Q: The target is a bacterial DUF3303 domain-containing protein: MAKDDGMIFMVHWTHTPENCPGRSKEGATMLNDFWAGREQAEKKGVKILSAYVAATEHTYYIAVQAKDYQTMLEFFEILAPTQTGNIHPVTTMDKWTDHINPNK

The starting nanobody, numbered sequentially along its chain, is: DVQLVESGGGLVQPGGSLRLSCAASGFTSSLKVMGWFRQAPGKEREFIGAIFIYFEITFYAVSVKGRFTISRDNSKNTLYLQMNSLRPEDTAVYYCAASTRNNYFLKGYAYWGQGTLVTVSS

Co-folded model of the target and the binder:
Amino acid sequence: MAKDDGMIFMVHWTHTPENCPGRSKEGATMLNDFWAGREQAEKKGVKILSAYVAATEHTYYIAVQAKDYQTMLEFFEILAPTQTGNIHPVTTMDKWTDHINPNK
Amino acid sequence: DVQLVESGGGLVQPGGSLRLSCAASGFTSSLKVMGWFRQAPGKEREFIGAIFIYFEITFYAVSVKGRFTISRDNSKNTLYLQMNSLRPEDTAVYYCAASTRNNYFLKGYAYWGQGTLVTVSS
Repeated sequence: MAKDDGMIFMVHWTHTPENCPGRSKEGATMLNDFWAGREQAEKKGVKILSAYVAATEHTYYIAVQAKDYQTMLEFFEILAPTQTGNIHPVTTMDKWTDHINPNK
Repeated sequence: DVQLVESGGGLVQPGGSLRLSCAASGFTSSLKVMGWFRQAPGKEREFIGAIFIYFEITFYAVSVKGRFTISRDNSKNTLYLQMNSLRPEDTAVYYCAASTRNNYFLKGYAYWGQGTLVTVSS
């Protein structure tokens, strides 16, 4: 379980069919190497909280916890030349409801 | 600036192994990626693989995946290429390259070594 002292980012990235990693052996190999590297990323403070792909829409939905924006960015930057979309800093519902709890 | 110097090339029999080194010196703290390329006579330069320095994640060309391994000694600013199960088609001049950007693709590497020759005899 990720430690609670990091920031959480929701990565919502998409690519065109022309930029799809699965379009070429090189793209597929790159994506596989990137994903296999997630264990090394955890040693450097990037915890994958969830990761899903809507393959027919060429879209990734990945949530990570990292100490700061720069650490999260360094992990994802290699994909950036072929992706577009949003990265949102977020908090959990538990933290949000605790924050606004009038009785605390 | 950054200077890269390769070493370890030589003659090896098919099926053999060889380890190449690339020593980086100068302003190496700005580097984000180091990689290996090769060029056989009469052919265009071919990407072999790279390491992204901060996370130490390695990437390989399809043609060498499973046979070649990239590693890096951070304390010595030295990049290695371990080549196993060598074939005659691996014969080429091997180049070390580096970038200050996280550039996976073959473009934009700003620093290059002089190359080291690897010959795999048939």

A: All structures and binding effects here are model predictions, and experiments might show otherwise.

Q: Round one puts glycine in place of the binder's Asn102, in CDR3. Would it bind better or worse than the start?

A: Worse, by prediction, so the start remains the incumbent. Asn102 rests against target Glu77 and hydrogen-bonds to it. Glycine has no side chain to offer, which may explain why no reliable binding arrangement emerges.

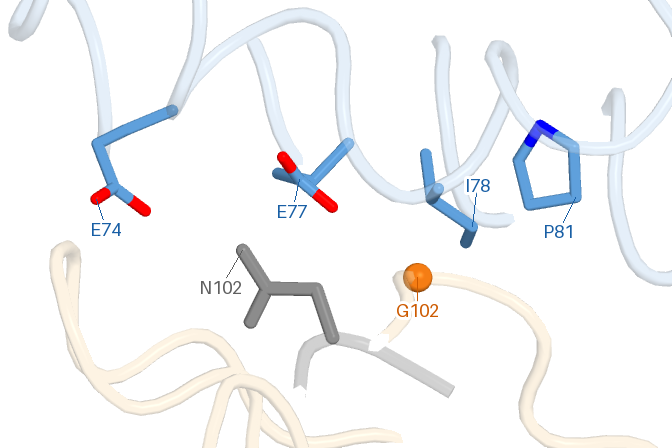
Glycine (orange) in place of Asn102 (gray), with target Glu74, Glu77, Ile78 and Pro81 (blue). In every panel, a dashed line is a polar contact in that particular model; a bond that most other predictions lack is treated as absent in the text.

Q: Should leucine in place of Tyr104, in CDR3, go into affinity maturation?

A: Yes; predicted binding improves greatly, making this the incumbent. Both side chains contact target Ile78, but binder Tyr54 and Glu56 now reach target Lys44, with Tyr54 hydrogen-bonding to its backbone. The smaller, aliphatic leucine may let the nanobody settle more snugly.

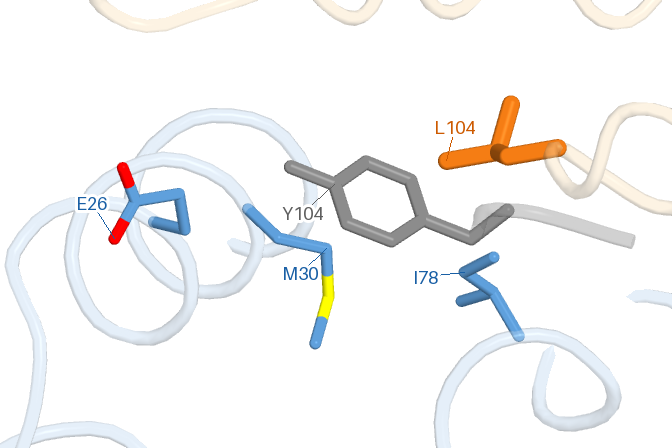
Leucine in place of Tyr104, with target Glu26, Met30 and Ile78.

Q: Would asparagine in place of Lys32, in CDR1, plus isoleucine in place of Phe55, in CDR2, disrupt binding?

A: Yes, severely, in the model. Lys32 forms a salt bridge with target Glu74, and Phe55 nestles among target Ala41, Val46, Thr71, Glu74 and Phe75. The variant cannot be placed reliably; losing the charge, the ring or both could be responsible.

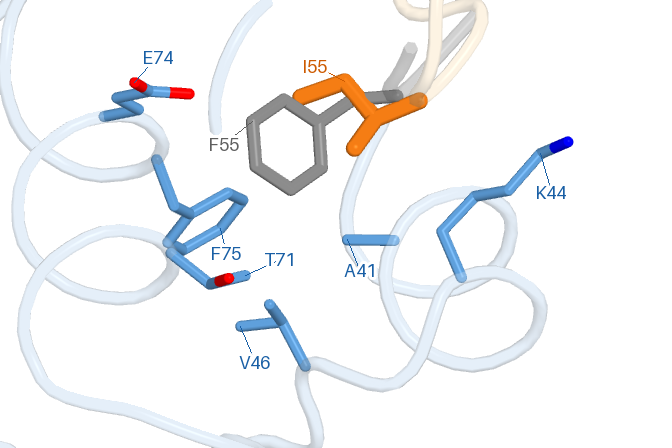
Isoleucine in place of Phe55, overlaid on the earlier pose, with target Ala41, Lys44, Val46, Thr71, Glu74 and Phe75.

Q: Is glutamine in place of Phe59, in CDR2, beneficial, detrimental or neutral?

A: Strongly detrimental to predicted binding. Phe59 covers target Met30, Asp33, Phe34 and Ile78, a mostly hydrophobic helical surface. Polar glutamine probably suits it poorly, and the variant's placement is uncertain.

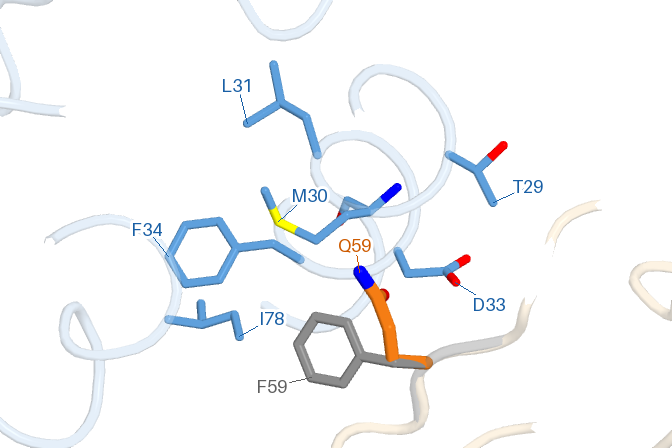
Glutamine in place of Phe59, overlaid on the earlier pose, with target Thr29, Met30, Leu31, Asp33, Phe34 and Ile78.

Q: With leucine in place of Phe59 and threonine in place of Phe105, in CDR3, is binding better or worse?

A: Worse than the incumbent's, as computed. Leu59 keeps target Met30, Asp33 and Phe34 but misses Ile78. Phe105 only grazes target Pro81, and threonine finds no lasting contact. Binder Leu104 also leaves Ile78, while target Lys44 loses its hydrogen bond from Tyr54 and its packing with Glu56. Neither edit can be blamed alone.

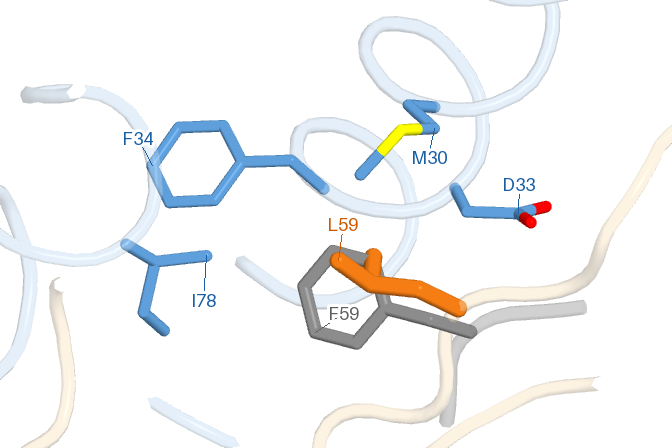
Leucine in place of Phe59, with target Met30, Asp33, Phe34 and Ile78.

Q: Should lysine in place of both Thr58 and Phe59, in CDR2, go forward?

A: No; the pair is expected to undermine binding badly, and yields no dependable complex. Thr58 merely brushes target Asp33, whereas Phe59 covers the hydrophobic patch. Burying a charge there is probably costly, though either edit could contribute.

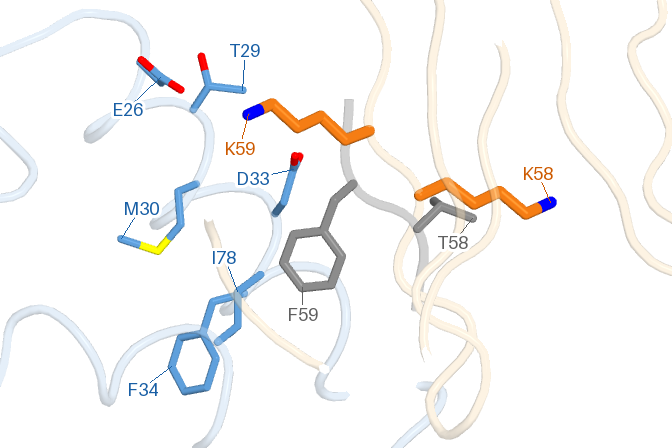
Lysine in place of Thr58 and Phe59, with target Glu26, Thr29, Met30, Asp33, Phe34 and Ile78.

Q: Would lysine in place of Phe55, with leucine in place of Asn102, disrupt binding?

A: Yes, modelled binding falls sharply, and the nanobody sits differently. Lys55 makes no stable contact where the ring had a whole pocket. Asn102 hydrogen-bonds to target Glu74's backbone and leans on Glu77; leucine, whose side chain cannot hydrogen-bond, meets target Pro81 instead. Both polarity changes may matter.

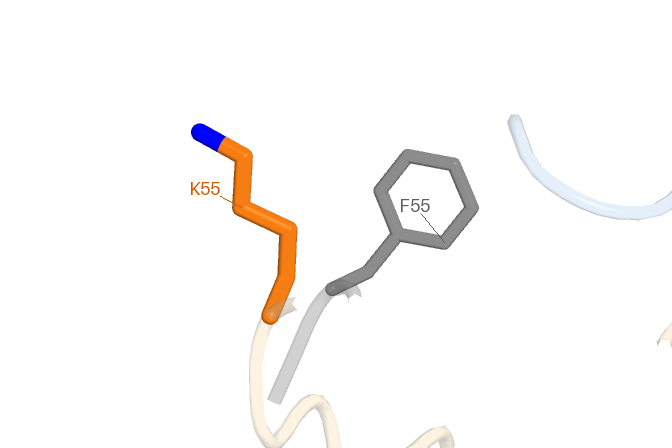
Lysine in place of Phe55, with the old binder overlaid on the new pose.

Q: Which label fits asparagine in place of Thr58: beneficial, detrimental or neutral?

A: Detrimental, by a large predicted margin, with no trustworthy placement. Threonine's faint contact with target Asp33 does not explain this. Its branched side chain might support the local backbone shape.

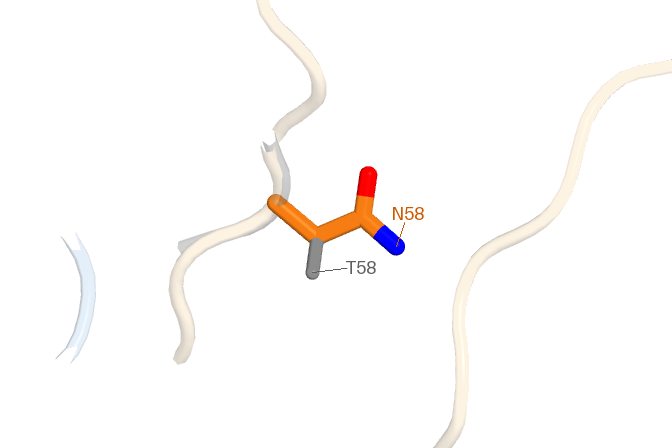
Asparagine in place of Thr58, overlaid on the earlier pose.

Q: This round has asparagine in place of Phe55 and histidine in place of Asn102. Better or worse?

A: Far worse, by prediction, and the docking is unresolved. Small, polar asparagine probably cannot fill the ring's pocket, and histidine may not reproduce the hydrogen bond to target Glu74. Their effects cannot be separated.

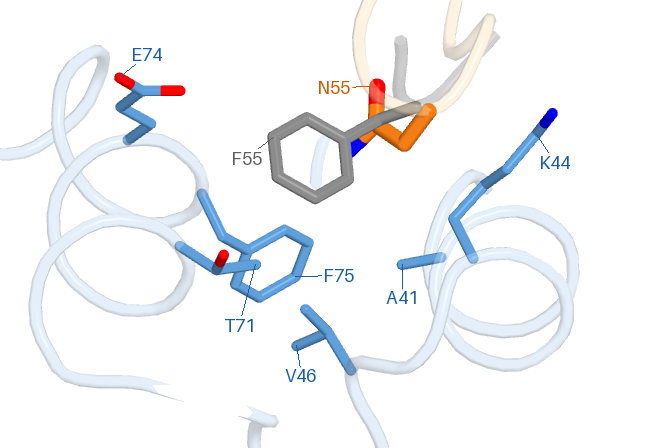
Asparagine in place of Phe55, overlaid on the earlier pose, with target Ala41, Lys44, Val46, Thr71, Glu74 and Phe75.

Q: Should tryptophan in place of Asn102 go into affinity maturation?

A: No; computed binding suffers greatly, and no convincing complex forms. Asparagine fits against target Glu74 and Glu77, where tryptophan may be too bulky. Since glycine also loses, the site seems to favor a compact hydrogen-bonding side chain.

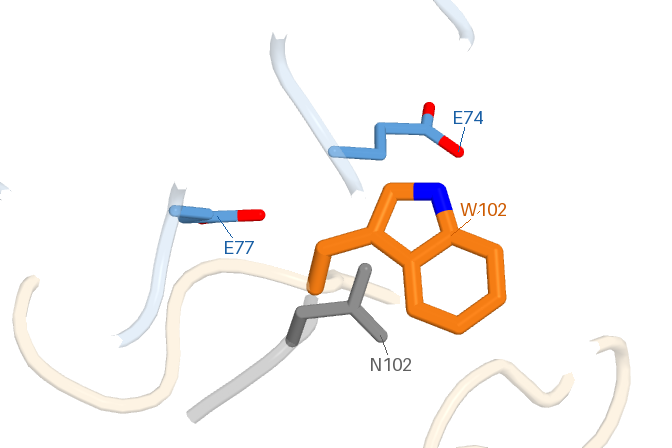
Tryptophan in place of Asn102, overlaid on the earlier pose, with target Glu74 and Glu77.

Q: Would arginine in place of Lys32, with leucine in place of Phe52, in CDR2, disrupt binding?

A: No, the pair enhances predicted binding and joins Leu104 in the new incumbent. Arginine preserves the salt bridge to target Glu74, and leucine the hydrophobic contact with target Ile78. Binder Asn102 gains a backbone hydrogen bond to target Glu77. The fit may be subtly improved, but neither edit earns sole credit.

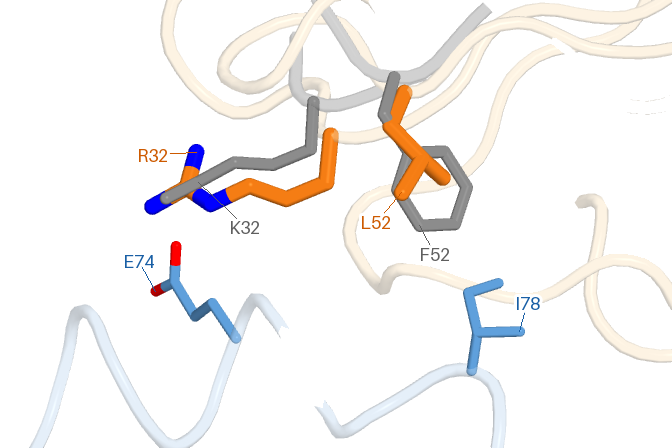
Arginine in place of Lys32 and leucine in place of Phe52, with target Glu74 and Ile78.

Q: Is asparagine in place of Phe59 beneficial, detrimental or neutral?

A: Heavily detrimental in the model. The nanobody shifts, and Asn59 hydrogen-bonds to target Asp33. That apparently cannot repay the lost hydrophobic contact with target Met30, Phe34 and Ile78.

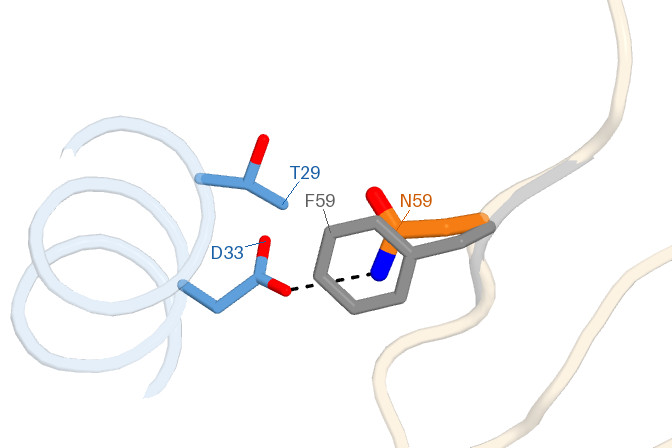
Asparagine in place of Phe59, the old binder overlaid on the new pose, with target Thr29 and Asp33.

Q: With glycine in place of Tyr54, in CDR2, and isoleucine in place of Phe55, is binding better or worse?

A: Far worse, as predicted, with no clear docking position. Tyr54 lies along target Lys44 and hydrogen-bonds to its backbone, while Phe55 fills the adjoining pocket. Removing both rings probably strips away much of that grip, in unknown shares.

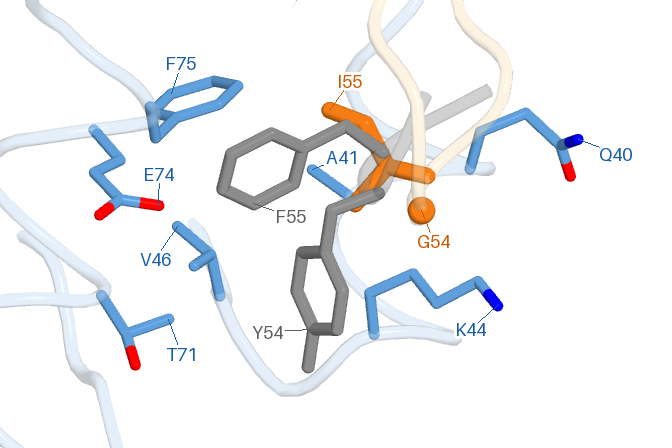
Glycine in place of Tyr54 and isoleucine in place of Phe55, overlaid on the earlier pose, with target residues including Ala41, Lys44, Val46 and Phe75.

Q: Should arginine in place of Glu56, in CDR2, and tyrosine in place of Arg101, in CDR3, go forward?

A: No; expected binding drops steeply, and the placement becomes doubtful. Glu56 forms a salt bridge with target Lys44, as Arg101 does with target Glu77. Reversing one charge and removing the other plausibly spoils this pairing, though neither edit is isolated.

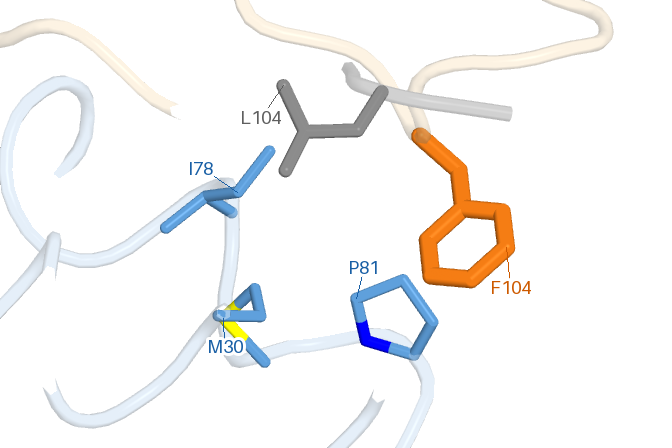
Leucine 104 replaced by phenylalanine, with target Met30, Ile78 and Pro81.

Q: Would leucine 104 be the next position to consider, with phenylalanine in place of Leu104 preceding those charge edits in the series? Does that edit disrupt binding?

A: Yes, predicted binding weakens. Leucine touches target Ile78, whereas phenylalanine holds no consistent contact. Together with tyrosine's showing, this suggests an aromatic ring fits poorly here.

Q: Also before the charge edits comes lysine in place of Leu52, with valine in place of Ile57, in CDR2. Beneficial, detrimental or neutral?

A: Strongly detrimental, as computed, with no settled arrangement. Leu52 meets target Ile78, and Ile57 meets target Gly37 and Phe75. A charge beside nonpolar surface, a shorter reach, or both may be responsible.

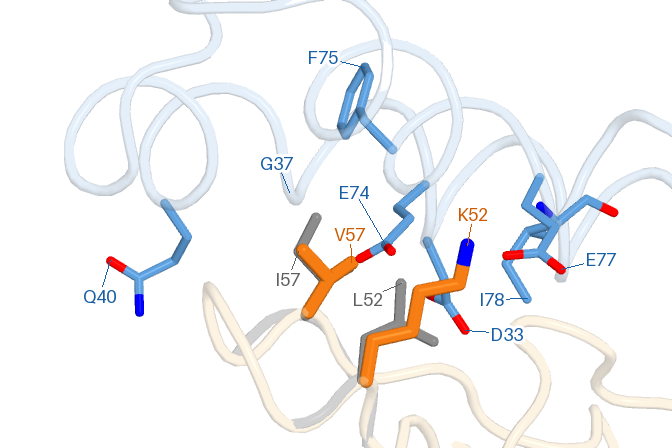
Lysine in place of Leu52 and valine in place of Ile57, overlaid on the earlier pose, with target residues including Gly37, Phe75 and Ile78.

Q: So does arginine in place of Glu56, with tyrosine in place of Arg101, leave the incumbent unchanged?

A: Yes; its large predicted loss leaves both original charged residues in place.

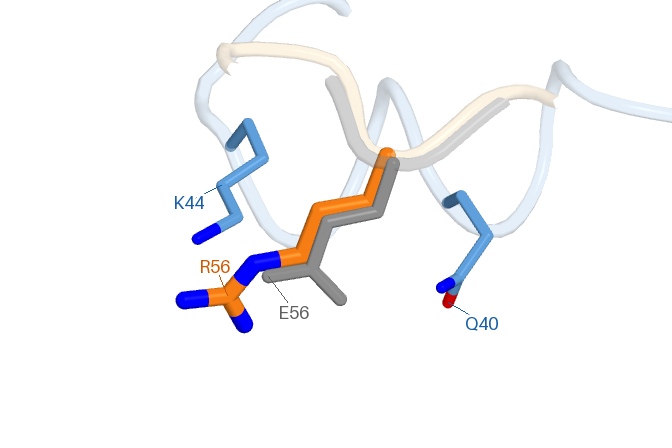
Arginine in place of Glu56, overlaid on the earlier pose, with target Gln40 and Lys44.

Q: With leucine in place of Phe105, is binding better or worse?

A: Neither; predicted binding is about the same, so the incumbent stays. Both side chains rest on target Pro81, suggesting this contact needs no ring.

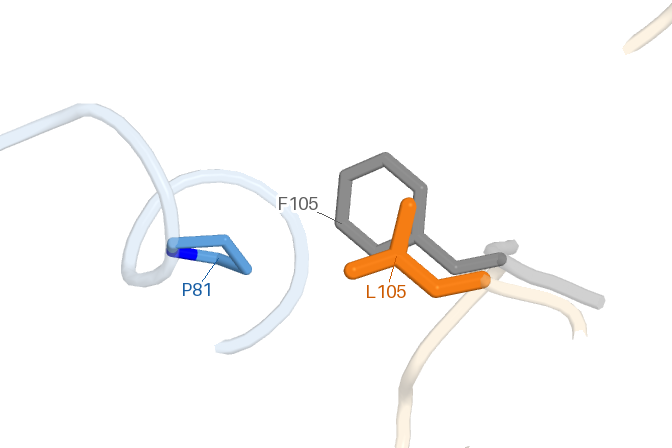
Leucine in place of Phe105, with target Pro81.

Q: Should leucine in place of Phe59, alone, go forward?

A: No; modelled binding is far weaker. Leucine retains target Asp33 and Phe34 but loses Met30 and Ile78. Binder Tyr54 and Glu56 stop nestling against target Lys44, although Tyr54's hydrogen bond there rearranges and binder Asn102 adds one to target Glu77. Hydrophobicity without the ring's breadth seems insufficient.

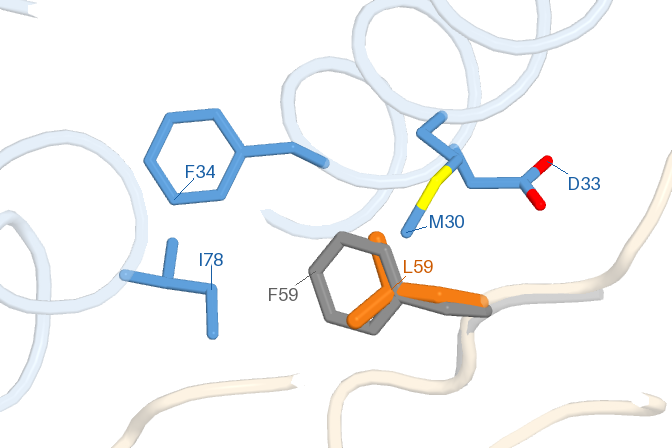
Leucine in place of Phe59, with target Met30, Asp33, Phe34 and Ile78.

Q: Which design ranks highest overall?

A: The one with arginine in place of Lys32 and leucine in place of both Phe52 and Tyr104, predicted to bind far better than the start: DVQLVESGGGLVQPGGSLRLSCAASGFTSSLRVMGWFRQAPGKEREFIGAILIYFEITFYAVSVKGRFTISRDNSKNTLYLQMNSLRPEDTAVYYCAASTRNNLFLKGYAYWGQGTLVTVSS

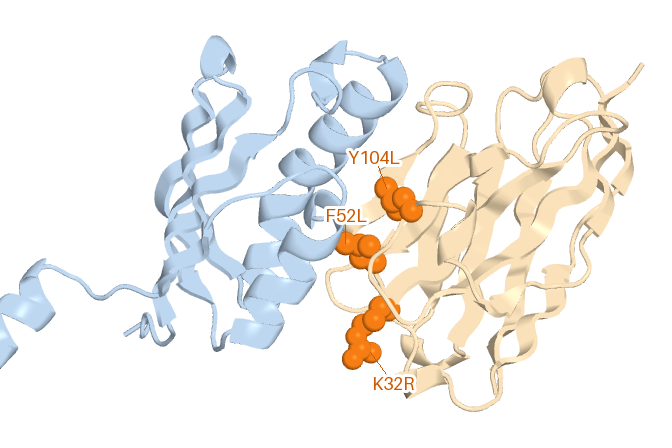
The final complex, with the target pale blue, the binder pale orange and side chains differing from the start as orange spheres.

Q: What does this target want from a binder?

A: The predictions favor a hydrophobic center: binder Phe59 over target Met30, Phe34 and Ile78, and, judging from paired edits, binder Phe55 in the pocket around target Val46 and Phe75. Aliphatic Leu52, Ile57 and Leu104 complete the binder's core, while position 105 accepts phenylalanine or leucine.

Around it, they favor complementary charges, with binder Arg32, Glu56, Lys65 and Arg101 facing target Glu74, Lys44, Asp33 and Glu77 respectively, plus hydrogen bonds from binder Tyr54 and Asn102. They argue against smaller or polar replacements at binder positions 55 and 59, aromatic rings at 104, glycine or tryptophan at 102, and asparagine at 58.